Designing a minibinder against a Phenylobacterium host attachment protein

Let's begin with a histidine. It sits just after two arginines in a loop of our target, a host attachment protein from Phenylobacterium. Alongside lies a helical stretch that mixes charged and hydrophobic side chains. Every structure and outcome here is computed rather than measured.

Here is the target: MTDRIETLVILADGVQARGLAEHRRHGPLAELASWSLKADEHDRHWARRHGGTVNDRMGYGRDNVLEAPPAEAAEKRFLEGVAERINRSAAAGEFEKLVLMAPPRALGVLRHALKPAVSRRIEVTDDHERIKASAEDVRLILRDLRIPER

And here is our 92-residue starting binder: PKLSFKRFKLYFIETLKYIGATNLTDEQVDKYARMFYDILKKEKESDEKLFKEVAEEFVKQLLPKLKDEEEKQEIIDLIVLFMKDNHRDIHQ

Computed backbone of the complex, before any changes:
């Protein structure tokens, strides 16, 4: 039985991602367990512990200024991994259209890492953190994004 | 209601396009959109049985040449989902 995905909806932030399948436009969104992605446990703990405390690590100041903070680098690594998985899925013909919902920084990393052919499959994007949204809430967001004139 | 009729009608039109109900005049679209909106506004709870009955009647009236029972049921289910989503949005 073929599990064709018309629209793949990816929700992401710097430490996790979710994927939902829309097999029929305006139909239900089915959660895809295989797209339940989390950053490595050590990277998540690092990001949580150091993401907003640059001053503590800046005890030696210039080392953090000259290098990307470990949390930011870990988040970028995770998002690049998510993008690579999207690229492979597209190459395998697993979906036709793509929707991305992520905070602006994460969205930027994803867009940069997606191949041009995959980027052309992007139907719409949402620049908010939706990682905890229910499938029903995501469906409401998606239909609003799809209104041609607002 | 949180969801205005104007906004609801935009969602309704997009749904009509997808299910192939494109032979309606602007007046008919407005009439049916108002009918659905009023039903959803009146119902305090999401009543799936009622929504299914409304969806079945809509399909019977406006897609009478649709003979494939599986496709008919899929369209009915889609209209029911549309009604449930908008009911939630109206009553939030």
């Amino acid at each position: 039985m073929t599990d064709r995905i018309e629209t793949l909806v990816i929700l992401a932030d710097g430490v996790q991602a979710r994927g939902l399948a829309e097999h029929r436009r305006h139909g239900p969104l089915a959660e895809l367990a295989s797209w339940s992605l989390k950053a490595d446990e050590h990277d998540r703990h690092w990001a949580r512990r150091h993401g907003g405390t640059v001053n503590d690590r800046m005890g030696y100041g210039r080392d953090n200024v000259l290098e990307a903070p470990p949390a930011e680098a870990a988040e970028k690594r995770f998002l690049e991994g998510v993008a690579e998985r999207i690229n492979r899925s597209a190459a395998a013909g697993e979906f036709e259209k793509l929707v991305l919902m992520a905070p602006p920084r994460a969205l930027g990393v994803l867009r940069h890492a997606l191949k041009p052919a995959v980027s052309r499959r992007i139907e719409v994007t949402d620049d908010h953190e939706r990682i905890k949204a229910s499938a029903e809430d995501v469906r409401l967001i998606l239909r609003d994004l799809r209104i041609p004139e607002r | 209601p949180k969801l205005s009729f104007k906004r609801f009608k935009l969602y309704f039109i997009e749904t009509l396009k997808y299910i192939g109900a494109t032979n309606l005049t602007d007046e008919q679209v407005d009439k049916y959109a108002r009918m659905f909106y009023d039903i959803l506004k009146k119902e305090k709870e999401s009543d799936e049985k009622l929504f299914k009955e409304v969806a079945e009647e809509f399909v019977k009236q406006l897609l009478p040449k649709l003979k494939d029972e599986e496709e008919k049921q899929e369209i009915i289910d889609l209209i029911v989902l549309f009604m449930k989503d908008n009911h939630r949005d109206i009553h939030q």

The binder uses two helices. From helix 1, R7 forms a salt bridge with target D144, while Y11 hydrogen-bonds to that aspartate and rests against target R143 and I147. Binder L10 and E14 touch target I147 and P148, respectively, and binder Y18 lies along the target loop of R24, R25 and H26.

From helix 4, L78 meets target H26, and L81 covers target G27, P28 and R139. Binder E74, D85, R88 and D89 pair with target R24, R139, D137 and R143, respectively. We build each variant on the best design so far, which we call the template.

1. Once Y11E, Y18R, R88H and Q92L are made, the binder is predicted to grip far more loosely than the template. No reliable bound arrangement emerges, so we reason from the old contacts. Both tyrosine rings leave the interface, and the replacements would put an acid near target D144 and an arginine near target R24 and R25. Repulsion is plausible, but we cannot single out one substitution.

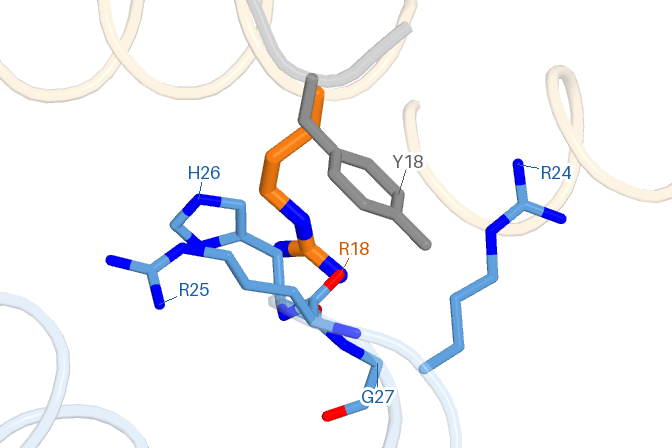
Y18R is laid onto the earlier pose near target R24, R25, H26 and G27, with the old side chain gray, the new one orange and target residues blue. In every panel, a dashed line is a polar contact in that particular model; some don't hold up in repeat predictions, and the text doesn't count them.

2. The variant with R7Y, L10I, D85L and R88N looks like a much worse binder in the prediction. It has no dependable placement on the target. Neutral side chains replace the partners of target D144, R139 and D137, so lost salt bridges are a likely cause, though the side chain facing target I147 also changes shape.

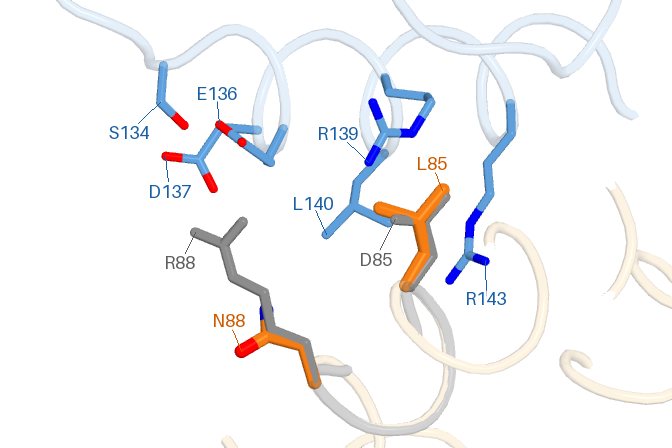
D85L and R88N are laid onto the earlier pose beside target S134, E136, D137, R139, L140 and R143.

3. With R7K in place, the binder is expected to match the template. Lysine keeps the salt bridge to target D144 and also leans on target I147, suggesting that either positive side chain serves here. With no clear gain, we keep arginine.

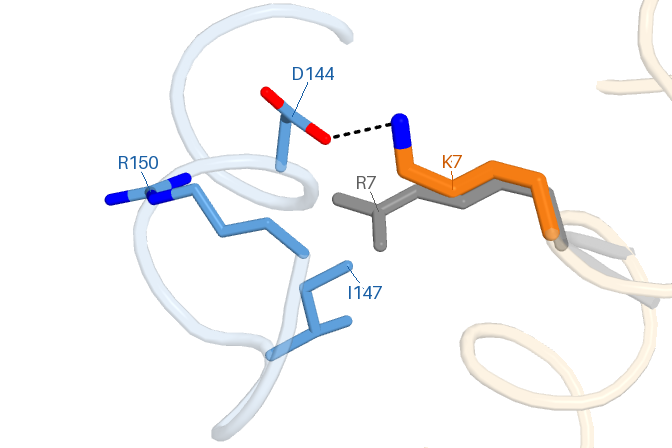
R7K is shown with target D144, I147 and R150.

4. For Y11E, Y18L, I75L and R88Q, predicted binding is far worse, and the complex is uncertain. Binder I75 only grazes target R24 in the template, but the other positions have more to lose. Leucine lacks the hydroxyl of Y18, glutamine cannot form a salt bridge with target D137, and glutamate again replaces the Y11 ring. Any of these could contribute.

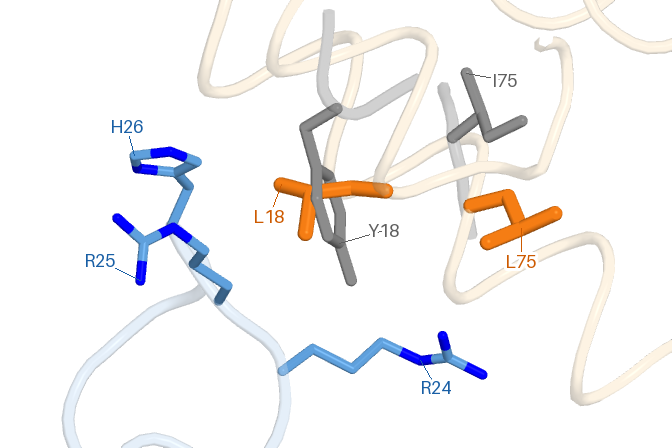
Y18L and I75L are shown with target R24, R25 and H26.

5. Make L81F alone, and the modelled grip is looser than the template's. Leucine fits against target G27, P28 and R139, whereas phenylalanine yields no trustworthy arrangement. Packing against glycine brings a side chain close to the backbone, so a rigid ring may be too bulky here.

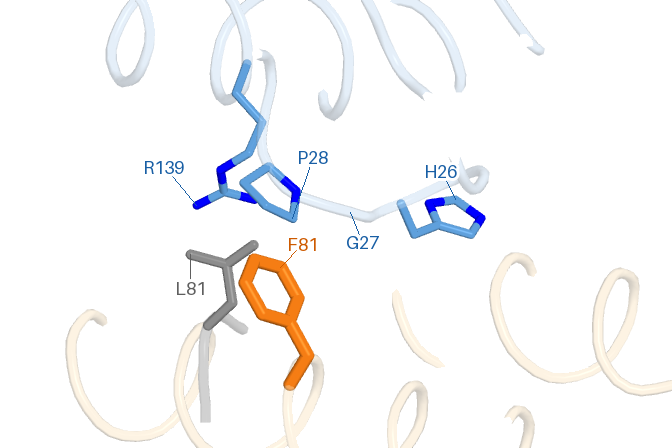
L81F is shown with target H26, G27, P28 and R139.

6. The Y18D variant looks, by computation, like a far better binder. Where tyrosine lay along the loop, aspartate forms a salt bridge with target R25, a backbone hydrogen bond with R24 and a hydrogen bond with H26. Binder E14 also pairs with target R25, and binder R88 settles against target L140. A small acid seems to suit this positive loop, and this variant becomes our template.

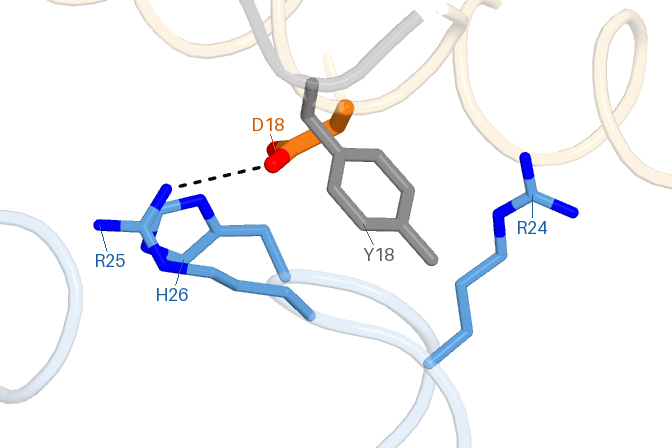
Y18D is shown with target R24, R25 and H26.

7. With P1G, D18Y, D30E and V54I, the binder is predicted to fall far short of the template. Tyrosine still touches the loop, but a hydrogen bond replaces the salt bridge to target R25. Binder R7 also loses target D144, and binder L81 loses target G27 and P28. The other substituted positions make no lasting target contact, and we have just seen the reverse of D18Y in isolation, so it is our main suspect.

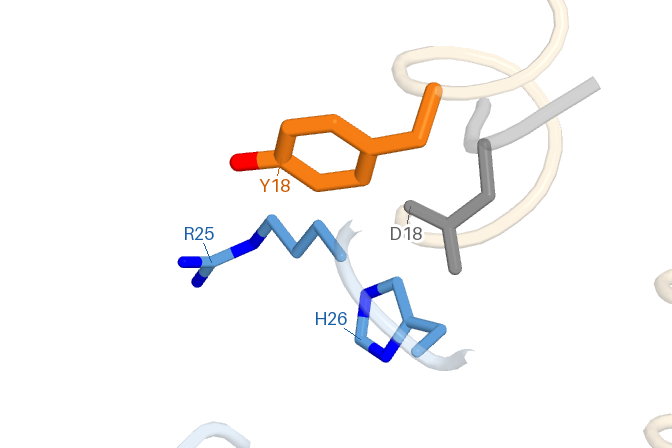
D18Y is shown with target R25 and H26.

8. For L10F, D18N, D85M and D89Q, computed binding is much poorer, with no credible complex to inspect. The acids facing target R25, R139 and R143 all become neutral, while a larger side chain faces target I147. Lost charge pairing is a reasonable explanation, although crowding could add to it.

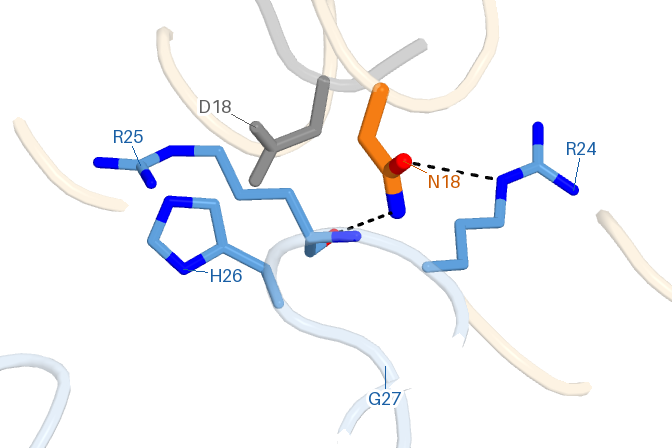
D18N is shown with target R24, R25, H26 and G27.

9. Once Y11D is made, we expect a far looser grip, and the binder cannot be placed reliably. This time position 11 changes alone. Aspartate is too short to reproduce the ring's packing against target R143 and I147, and may repel target D144, the tyrosine's hydrogen-bond partner. Notice how the same exchange has opposite outcomes at positions 11 and 18.

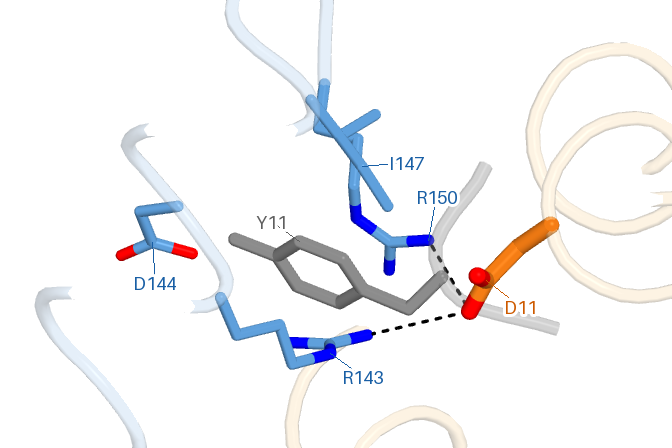
Y11D is shown with target R143, D144, I147 and R150.

10. The variant carrying L81M, N86E, R88K and D89W is modelled as a much worse binder. Its position on the target is unresolved. In the template, binder N86 hydrogen-bonds to target R143, and D89 forms a salt bridge with it. Tryptophan removes that charge pair and adds bulk, but we cannot separate its effect from the other helix 4 substitutions.

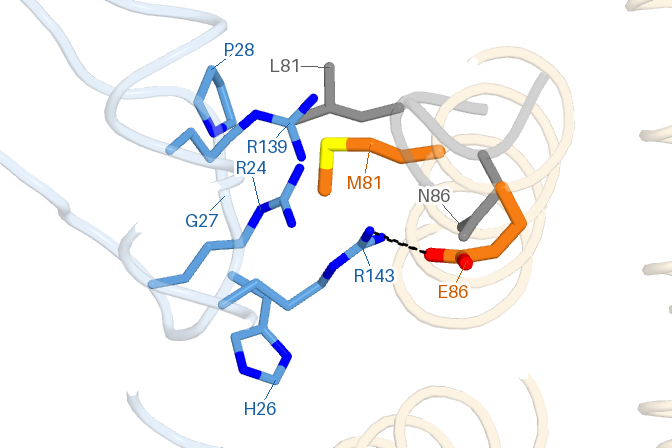
L81M and N86E are shown with target R24, H26, G27, P28, R139 and R143.

11. With T15I, T25S, K49E and K67D in place, the binder is predicted to outperform the template. Of these positions, only 15 gains a target contact, as isoleucine meets the ring of H26. Binder D18 gains a salt bridge to target R24 but loses its hydrogen bond to H26, and binder E14 shifts from target R25 to P148. The new packing may help, as may a more negative binder facing an arginine-rich site. We carry all four forward without knowing which matters.

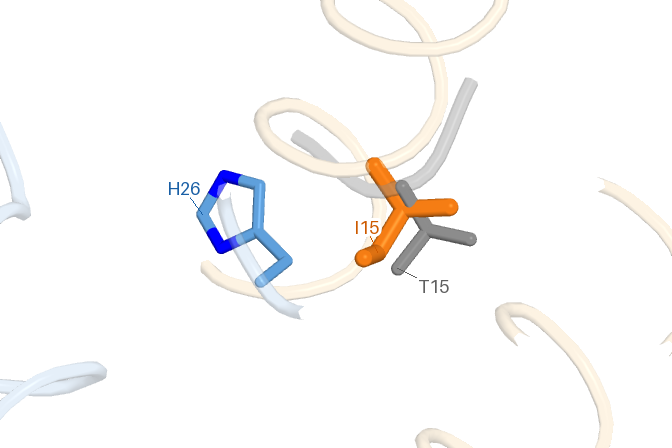
T15I is shown with target H26.

12. For D85E, predicted binding is far weaker than the template's. Glutamate retains both the salt bridge to target R139 and the packing against target L140, so the contacts do not explain the drop. Perhaps the extra methylene is hard to accommodate.

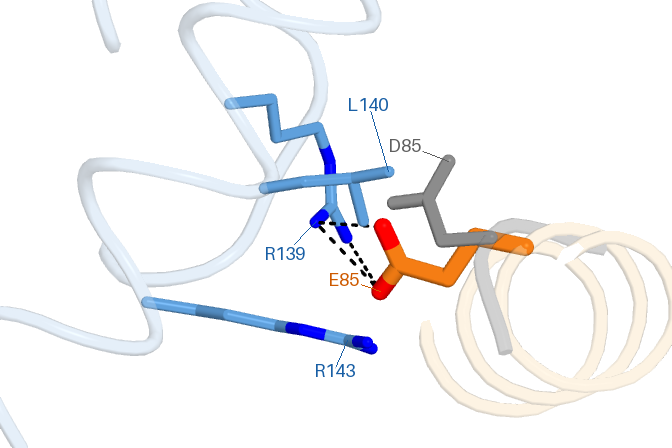
D85E is shown with target R139, L140 and R143.

13. Make D47N, and the expected grip is about as tight as before. This binder loop position has no sustained contact with the target in either form, which fits the result. The template keeps D47.

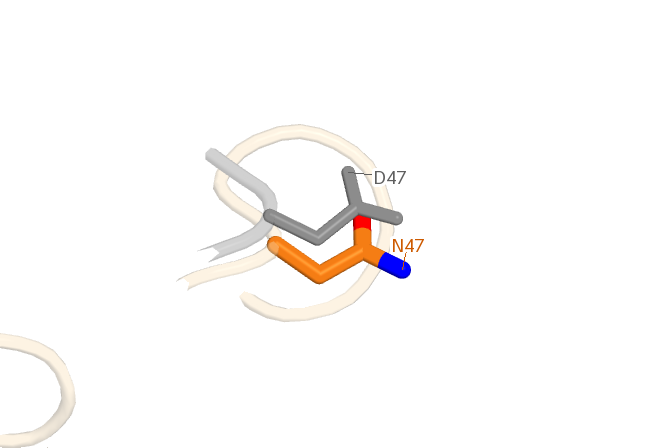
D47N is shown with no target residue close enough to draw.

14. The variant with R7Y, L10V, K17I and D18Y looks far worse in the prediction, and no convincing complex emerges. It removes the charges that pair with target D144 and R24, and shortens the side chain against target I147. Binder K17 only brushes target P148, so the lost salt bridges seem likelier causes than K17I.

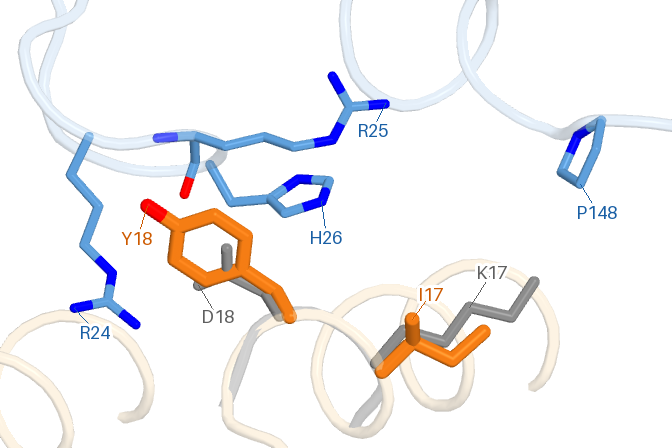
D18Y and K17I are laid onto the earlier pose near target R24, R25, H26 and P148.

15. With F8L, D38N, D47N and L50F, the binder is computed to outperform the template. None of these positions holds a contact with the target, before or after, and D47N alone made no clear difference. Elsewhere, binder L10 reaches target P148 and binder Y11 gains a hydrogen bond to target R143, while some packing is lost, including binder L81 against target P28. The helices may settle differently, but the cause is unclear. We keep all four.

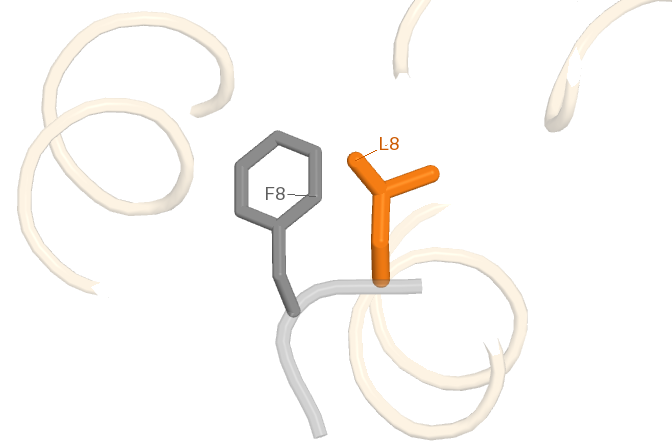
F8L is shown with no target residue close enough to draw.

That variant is our best overall, predicted to bind far better than the start, with a confidently modelled interface. It carries F8L, T15I, Y18D, T25S, D38N, D47N, K49E, L50F and K67D.

Here is its sequence: PKLSFKRLKLYFIEILKDIGATNLSDEQVDKYARMFYNILKKEKESNEEFFKEVAEEFVKQLLPKLDDEEEKQEIIDLIVLFMKDNHRDIHQ

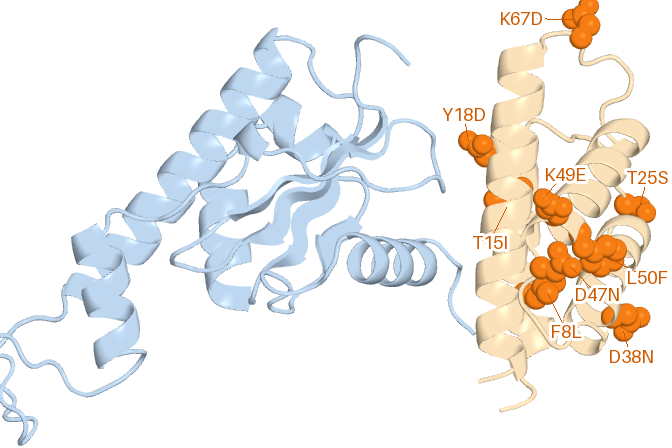
The final complex is shown with the target pale blue, the binder pale orange and side chains that differ from the start as orange spheres.

So what does this target want? The predictions favor acids facing its arginines: binder D18, E71 and E74 around target R24, and binder D85 and D89 at target R139 and R143. The evidence is clearest for aspartate at 18 and 85. Opposite target D144, they favor tyrosine at binder position 11 and accept arginine or lysine at 7.

The favored design also supplies aliphatic packing, with binder L10 against target I147 and P148, binder I15 and L78 against target H26, and binder L81 against target G27 and R139. The predictions argue against aspartate at 11, a return to tyrosine at 18, phenylalanine at 81 and removing several salt bridges together. They even disfavor glutamate at 85, so consider a side chain's length as well as its charge.